Client: The target is the BPSL0067 family protein from Neptunomonas phycophila, possibly one domain of it: MSDGHFVYTKVKSLEGKPKVFGGQCAGLVQWYTKVGKADTWREGIQVRGNASEIVSGTAVATFENGVYPNRSHGNHAALYISQDSQGIWVMDQWTSKPSISKRKMLFRGKNSDGSFVDPSNNGDALSVIIHE
The starting binder is an antibody Fv, with its heavy chain (H:) and light chain (L:) variable domains: VH: DVQLQESGPSLVKPSQTLSLTCSVTGDSITSGLWSWIRKFPGNRLEYMGYVDDDGITVYNPSLKSRISITRDTSKNQYYLDLNSVTTEDTATYYCANNDLDYWGQGTLVTVSA VL: DIVLTQSPATLSVTPGNSVSLSCRASQSVNPLLHWYQQKSHESPRLLIKFGNQLQSGIPSRFSGSGSGTDFTLSINSVETEDFGMYFCQQDFGDIDTFGGGTKLEIK

Predicted starting complex, target first:
């Protein structure tokens, strides 16, 4: 994909479909795009404010120090749909979610230490997934 | 509950534009994705493309230079235009919803001089 | 494009016997593989979604199985109303594709 972005163009058609690839959030982007294993992911541009650079269906995730954290919670990966002044629409899944569905991740800012508030539910924490 | 019905001419001359209408009742075309499919003689089905809830289209690459799907939300209709047709475009044309679980009855369009 | 290869092209069966229809994909499409029936002069009818999900109003003698690249539609105790064309369809790839179909006919 141009710009090193990983895209599933049919992202909107995923609404209501069965979860894939084990049902965790990273599995969705790994299954529908060529984004590869999470340990190869690097932080690209931040999603908020960059809609002109990011097409619908682009794989996005939360990052810490430019890499996707290797842990079971407090991180997230999804397919980008669109954004407005209040948040980012994504298509995602997770283990307890019944199916793939879209949701809006509101912009919730940062803690006093500079980390994002609740990154897995915070549109400010999303950046495009790239490879080095 | 959702019903789709194709309408348009049954005969089109080569090099002309094939134009079809899909009329939808029982659901709004702004609440989903809406497709065109055709079936050739010999039972081969081809997905042609769709229009989404925002009016954005996705087309089969084999048709992208010739196909246009548009809609009129006030009439709850969406349309197929296929330019520069040849006899190989003779087929039964169907409109359908995104999940392909509601189909129109289909309309045979013959392309002949 | 993702190629779906259906076999056999024609399947002759005596009513009451069971049959299996095959659909093989050129790459993994799981779970986005679906099955349709089309009788003469009718529109396609969705039977099975997502490989194995039987649709409302479809008789329980129909079932789907398989995953990845290999999928099967099974009909237990074929009835005379079941004769017609059967197509598989995938909607995983950038564009949907259909298999070439299997004609189920009376032996």
């Amino acid at each position: 994909m141009s710009d090193g972005h990983f895209v599933y163009t049919k992202v909107k058609s995923l609404e209501g479909k069965p979860k894939v690839f084990g049902g965790q959030c990273a599995g969705l982007v790994q299954w529908y795009t060529k984004v590869g294993k999470a340990d190869t992911w690097r932080e690209g541009i931040q999603v908020r404010g960059n809609a002109s650079e990011i097409v619908s269906g682009t794989a996005v995730a939360t990052f810490e120090n430019g890499v996707y954290p290797n842990r079971s919670h407090g991180n997230h990966a999804a397919l980008y749909i669109s954004q407005d002044s209040q948040g980012i629409w994504v298509m995602d899944q997770w283990t307890s979610k019944p199916s793939i569905s879209k949701r809006k991740m509101l912009f919730r800012g940062k803690n006093s230490d500079g980390s994002f508030v609740d990154p897995s539910n915070n549109g400010d924490a999303l950046s495009v997934i790239i490879h080095e | 509950d959702v019903q789709l019905q194709e309408s348009g001419p049954s005969l089109v001359k080569p090099s002309q534009t094939l134009s079809l209408t899909c009329s939808v009742t029982g659901d709004s075309i702004t609440s989903g994705l809406w497709s065109w499919i055709r079936k050739f003689p010999g039972n081969r089905l081809e997905y042609m493309g769709y229009v989404d809830d925002d009016g954005i289209t996705v087309y089969n690459p084999s048709l992208k230079s010739r196909i246009s799907i548009t809609r009129d939300t006030s009439k709850n209709q969406y349309y197929l235009d296929l330019n520069s047709v040849t006899t190989e475009d003779t087929a039964t044309y169907y409109c359908a919803n995104n999940d392909l679980d509601y189909w129109g009855q289909g309309t045979l369009v013959t392309v002949s001089a | 494009d993702i190629v779906l290869t259906q076999s056999p092209a024609t399947l002759s069966v005596t009513p009451g016997n069971s049959v299996s229809l095959s659909c093989r994909a050129s790459q993994s499409v799981n779970p986005l593989l679906h099955w349709y029936q089309q009788k003469s002069h009718e529109s396609p009818r969705l039977l099975i979604k997502f490989g194995n999900q039987l649709q409302s109003g479809i008789p329980s003698r129909f079932s789907g199985s398989g995953s990845g690249t290999d999928f099967t539609l099974s009909i237990n105790s074929v009835e005379t109303e079941d004769f017609g064309m059967y197509f598989c369809q995938q909607d995983f790839g950038d564009i949907d594709t259909f298999g070439g179909g299997t004609k189920l006919e009376i032996k």
Where does the binder sit?

Consultant: On a lysine-rich patch running from target Tyr8 to Lys17 and from Gln30 to Lys34. H:Asp52, H:Asp53 and H:Asp54 form salt bridges with target Lys12, while L:Asp91 pairs with Lys17 and L:Asp96 with Lys10. L:Leu32, L:Phe50 and L:Phe92 add greasy packing. Residues are numbered sequentially along each chain. No laboratory measurements enter here; the structures and binding effects are all computational predictions.

Client: Take a mutant with two swaps in CDR-L3, L: phenylalanine 92 to tryptophan and L: aspartate 94 to glutamate. How does it compare with the parent sequence?

Consultant: It is predicted to bind about as tightly, so the parent sequence stays unchanged. L:Trp92 keeps what L:Phe92 has, a backbone hydrogen bond to target Tyr8 and packing on Trp31 and Tyr32. L:Asp94 only grazes Lys10, whereas L:Glu94 hydrogen-bonds to Thr9. One aromatic plausibly stands in for another here.

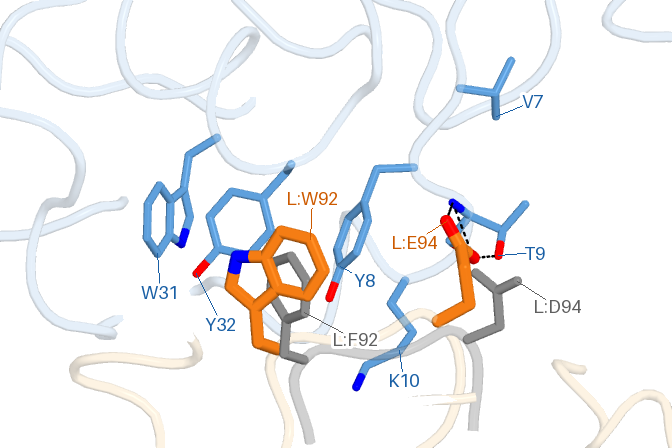
L: phenylalanine 92 to tryptophan and L: aspartate 94 to glutamate near target Tyr8, Thr9, Lys10, Trp31 and Tyr32, with old side chains gray, new ones orange and target residues blue. Dashes in these pictures mark polar contacts in a single prediction; only those that persist from model to model count as bonds in the text.

Client: What about L: phenylalanine 50 to histidine in CDR-L2, with L: isoleucine 95 to asparagine in CDR-L3?

Consultant: Predicted affinity barely moves, and neither swap is carried forward. L:Phe50 packs on target Lys17 and Pro18; the smaller L:His50 keeps only Pro18. L:Ile95 makes slight contact with Lys10, and L:Asn95 makes none that lasts. H:Leu33 gains packing on Lys12, which may offset the losses.

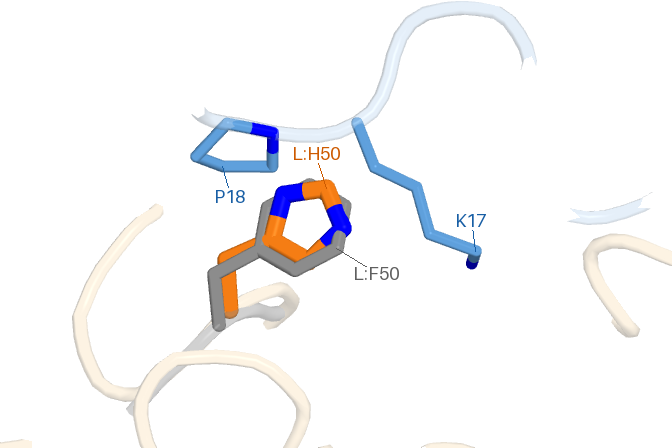
L: phenylalanine 50 to histidine beside target Lys17 and Pro18.

Client: Next, H: aspartate 53 to glycine in CDR-H2 and L: leucine 32 to methionine in CDR-L1?

Consultant: The calculation strongly disfavors this mutant, and the parent sequence stands. H:Asp53 pairs with target Lys12, and L:Leu32 packs on Lys17 and Tyr32. The mutant has no dependable modelled placement, so its own contacts can't be read. Glycine has no side chain to offer a lysine, which may contribute, but the two swaps can't be separated.

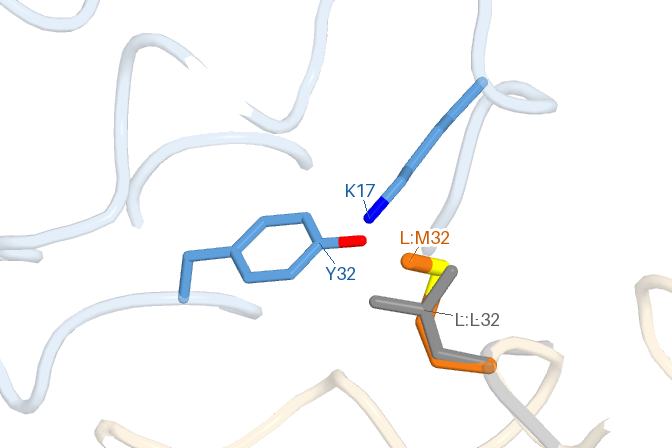
L: leucine 32 to methionine near target Lys17 and Tyr32, with the mutant laid onto the earlier design's pose.

Client: And L: proline 31 to arginine in CDR-L1 with L: glycine 93 to alanine in CDR-L3?

Consultant: This one underperforms in silico, so the parent sequence is kept. L:Pro31 packs on target Pro18 and Val20, and L:Gly93 makes a backbone hydrogen bond to Lys10. The model gives no reliable position for either replacement. The old contacts show what is at stake, not which swap does the harm.

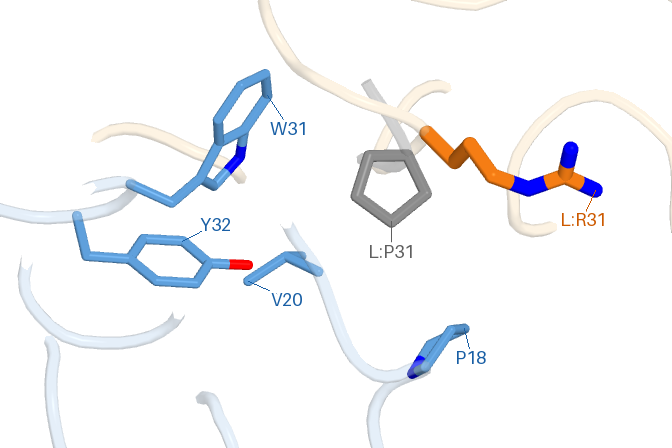
L: proline 31 to arginine near target Pro18, Val20, Trp31 and Tyr32, with the mutant laid onto the earlier design's pose.

Client: Suppose the heavy chain takes H: leucine 33 to lysine in CDR-H1 and H: aspartate 53 to phenylalanine in CDR-H2.

Consultant: By the model, that mutant is far less likely to bind, and nothing is carried forward. H:Leu33 packs on target Ser13, and H:Asp53 holds a salt bridge with Lys12. The new pose is too uncertain to read. A likely problem is charge: one swap adds a positive group near target lysines and the other removes a negative one.

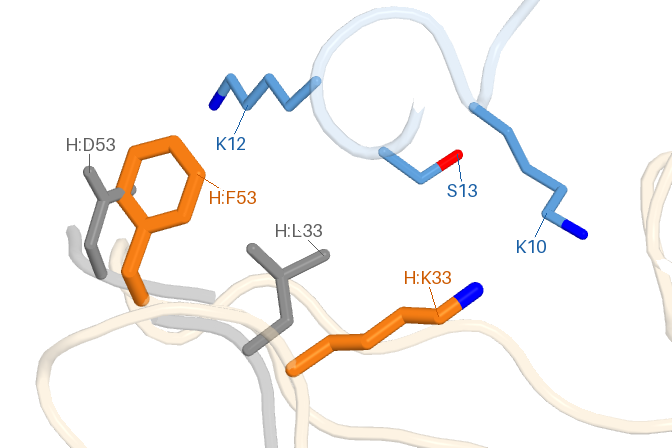
H: leucine 33 to lysine and H: aspartate 53 to phenylalanine near target Lys10, Lys12 and Ser13.

Client: Now H: asparagine 98 to aspartate in CDR-H3, together with L: proline 31 to arginine again?

Consultant: Predicted affinity rises sharply, and both swaps enter the parent sequence. H:Asn98 only brushes target Ser13, while H:Asp98 forms a salt bridge with Lys17. L:Arg31 leaves Pro18 and Val20 to pack on Trp31. The pose shifts: H:Asp99 also pairs with Lys17, H:Leu33 packs on Lys10, and the L:Asn30 side chain hydrogen-bonds to the backbone of Gln30. In exchange, H:Asp53 loses its salt bridge with Lys12, L:Asn30 its backbone bond to Trp31, and L:Leu32 its packing on Lys17. Added negative charge facing a lysine probably helps, though credit can't be divided between the swaps.

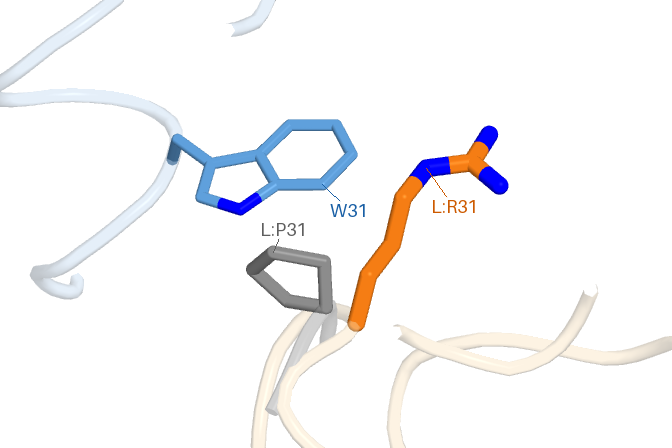
L: proline 31 to arginine at target Trp31, with the old binder laid onto the new pose.

Client: From that parent sequence, H: aspartate 52 to glycine in CDR-H2 and L: aspartate 96 to glutamate in CDR-L3?

Consultant: It is predicted to bind much more weakly, so both aspartates stay. H:Asp52 pairs with target Lys12, and L:Asp96 with Lys10. The mutant's pose is unreliable. Glycine certainly removes a charge; glutamate keeps it on a longer side chain, so its share of the damage is unclear.

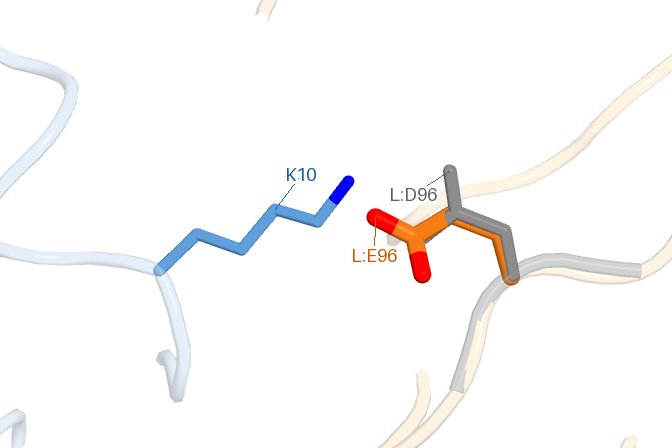
L: aspartate 96 to glutamate near target Lys10, with the mutant laid onto the earlier design's pose.

Client: H: aspartate 98 to glutamine in CDR-H3, plus L: phenylalanine 50 to tryptophan in CDR-L2?

Consultant: The parent sequence outperforms it in silico by a wide margin and is retained. H:Asp98 pairs with target Lys17; H:Gln98, being neutral, packs on Ser13 instead. L:Trp50 packs on Trp31 just as L:Phe50 does in this pose. The lost charge is the visible difference, though the pairing leaves some doubt.

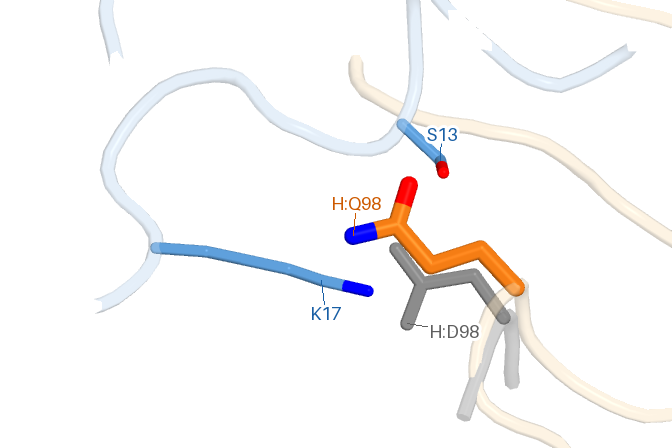
H: aspartate 98 to glutamine near target Ser13 and Lys17.

Client: Two neighbors in CDR-H2, then: H: aspartate 52 to glutamate and H: aspartate 53 to lysine?

Consultant: Strongly disfavored by the calculation; the parent sequence holds. The binder settles in a different pose. H:Asp52 gives up its salt bridge with target Lys12, and H:Glu52 hydrogen-bonds to and packs on Tyr8. H:Asp53 only skims Lys12, whereas H:Lys53 packs on Trp31 and hydrogen-bonds to its backbone. A positive residue probably suits this lysine-rich patch poorly, even with new contacts.

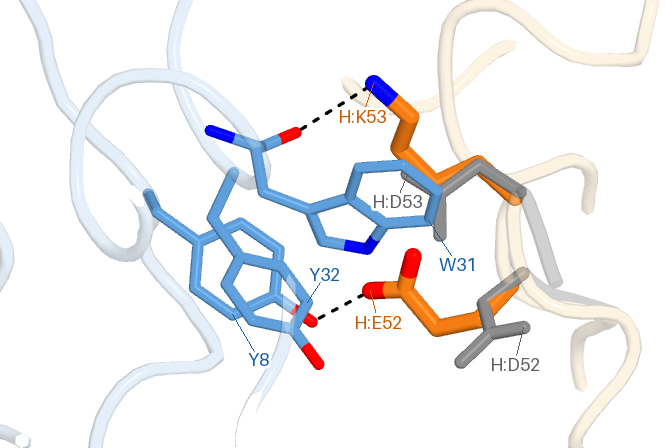
H: aspartate 52 to glutamate and H: aspartate 53 to lysine near target Tyr8, Trp31 and Tyr32, with the old binder laid onto the new pose.

Client: What if H: valine 58 to threonine in CDR-H2 is combined with L: arginine 31 back to proline in CDR-L1?

Consultant: Predicted affinity falls steeply, so L:Arg31 and H:Val58 remain. Neither residue at H:58 has a steady target contact. L:Pro31 trades Trp31 for Pro18 and Val20, and the pose shifts. H:Asp53 regains its salt bridge with Lys12, and L:Leu32 and L:Phe50 pack on Lys17, but H:Leu33 loses Lys10 and Ser13, and H:Asp98 loses Lys17. Proline's short side chain may not support the Trp31-facing pose.

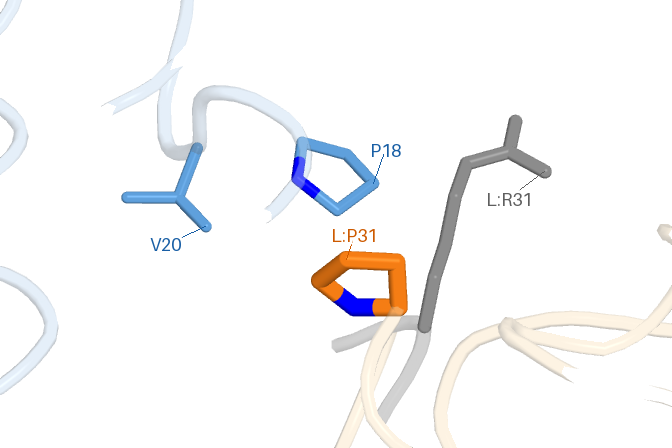
L: arginine 31 to proline near target Pro18 and Val20, with the old binder laid onto the new pose.

Client: H: leucine 33 to isoleucine in CDR-H1 and L: phenylalanine 92 to valine in CDR-L3?

Consultant: The model rates this mutant far less likely to bind, and the parent sequence is unchanged. H:Leu33 packs on target Lys10 and Ser13; L:Phe92 now packs on Tyr32, Thr33 and Lys34. No trustworthy pose emerges for the replacements. Valine is smaller and not aromatic, so it probably covers less of that surface, but the isoleucine may matter too.

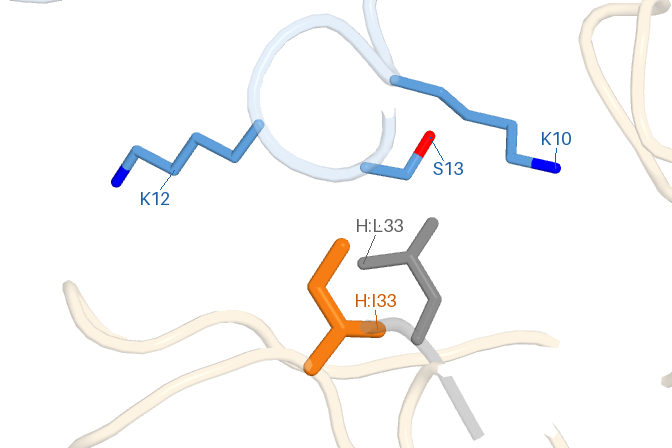
H: leucine 33 to isoleucine near target Lys10, Lys12 and Ser13.

Client: H: aspartate 53 to glutamine in CDR-H2, with L: aspartate 94 to tyrosine in CDR-L3?

Consultant: This mutant is favored by the calculation, and both swaps join the parent sequence. H:Asp53 has only a marginal contact with target Lys12, while H:Gln53 packs on it and hydrogen-bonds to its backbone. L:Asp94 hydrogen-bonds to Thr9; L:Tyr94 packs on it instead. Glutamine's longer polar side chain plausibly helps, but the gain belongs to the pair.

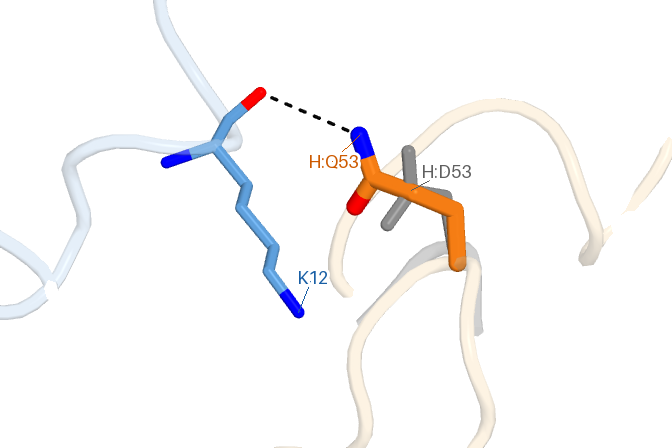
H: aspartate 53 to glutamine near target Lys12.

Client: Building on that, H: glutamine 53 to tyrosine and L: phenylalanine 92 to tyrosine?

Consultant: Predicted affinity drops, and neither tyrosine is kept. H:Tyr53 still packs on target Lys12 but lacks the hydrogen bond to its backbone. L:Tyr92 holds Thr33 and Lys34 but loses Tyr32. A new backbone hydrogen bond from L:Ser28 to Lys34, and L:Phe50 packing on Tyr32, do not make up the difference in the model.

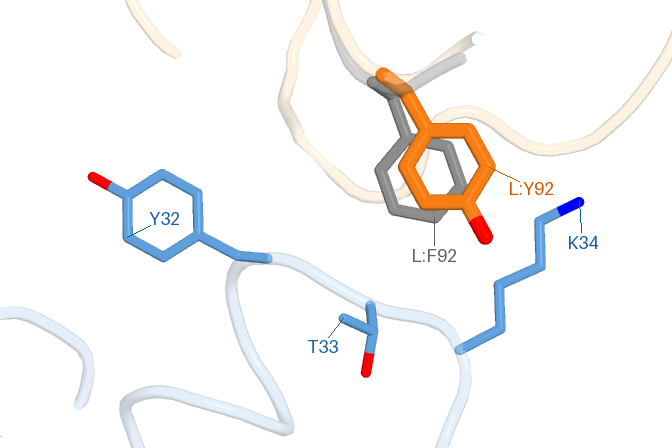
L: phenylalanine 92 to tyrosine near target Tyr32, Thr33 and Lys34.

Client: And two CDR-L1 swaps, L: glutamine 27 to aspartate and L: arginine 31 to leucine?

Consultant: No real change in predicted binding, so the parent sequence keeps L:Gln27 and L:Arg31. L:Gln27 hydrogen-bonds to target Lys34, and L:Asp27 forms a salt bridge with it. L:Leu31 packs on Trp31 as L:Arg31 does, which suggests that packing matters more there than arginine's charge.

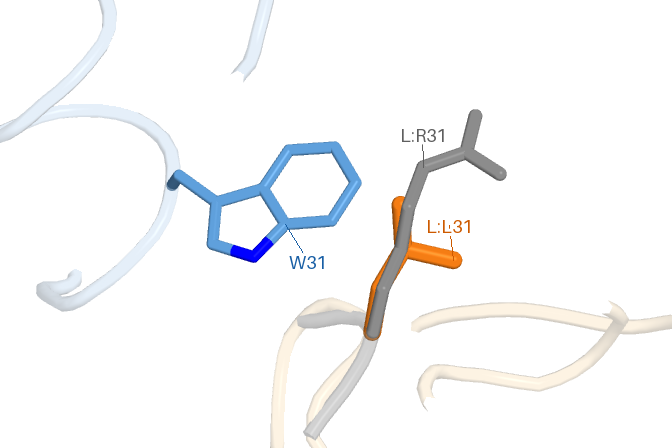
L: arginine 31 to leucine at target Trp31.

Client: Which sequence stands as the overall best?

Consultant: The parent sequence from the glutamine 53 and tyrosine 94 mutant, predicted to bind far more tightly than the starting binder. It carries H:Gln53, H:Asp98, L:Arg31 and L:Tyr94: VH: DVQLQESGPSLVKPSQTLSLTCSVTGDSITSGLWSWIRKFPGNRLEYMGYVDQDGITVYNPSLKSRISITRDTSKNQYYLDLNSVTTEDTATYYCANDDLDYWGQGTLVTVSA VL: DIVLTQSPATLSVTPGNSVSLSCRASQSVNRLLHWYQQKSHESPRLLIKFGNQLQSGIPSRFSGSGSGTDFTLSINSVETEDFGMYFCQQDFGYIDTFGGGTKLEIK

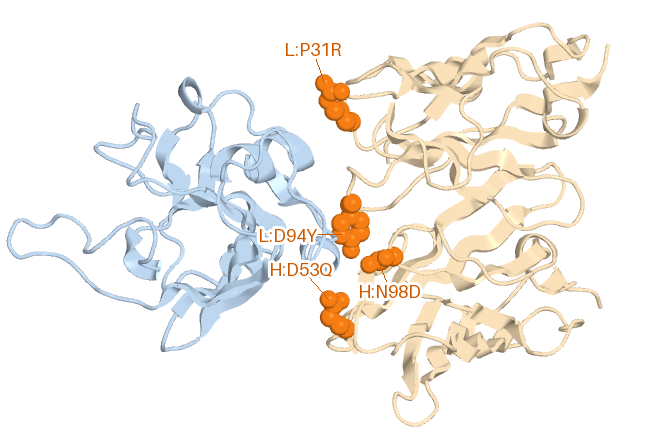
The whole final complex, with the target pale blue, the binder pale orange, and the side chains that differ from the start shown as orange spheres.

Client: What does this target want from a binder?

Consultant: The predictions favor negative charge facing its lysines. Aspartate is the best choice tried at H:52, H:98 and L:96, against target Lys12, Lys17 and Lys10, though every test there is paired with another swap. In the final model H:Asp98 packs on Ser13 while H:Asp99 holds Lys17, so H:98 may not act through one fixed salt bridge. At H:53, glutamine does best; glycine, phenylalanine, lysine and tyrosine all appear in weaker mutants.

Greasy contacts matter as well. H:33 favors leucine over lysine or isoleucine, again only in paired tests. L:92 favors a large aromatic: tryptophan matches phenylalanine in the starting pose, while the mutants with tyrosine or valine fall behind. L:31 wants a side chain that packs on Trp31, and arginine or leucine will serve in the final pose. L:50 is more forgiving, since histidine costs little in the starting pose.

What to avoid, by these predictions, is positive charge at H:33 or H:53, and loss of the aspartates at H:52 and H:98.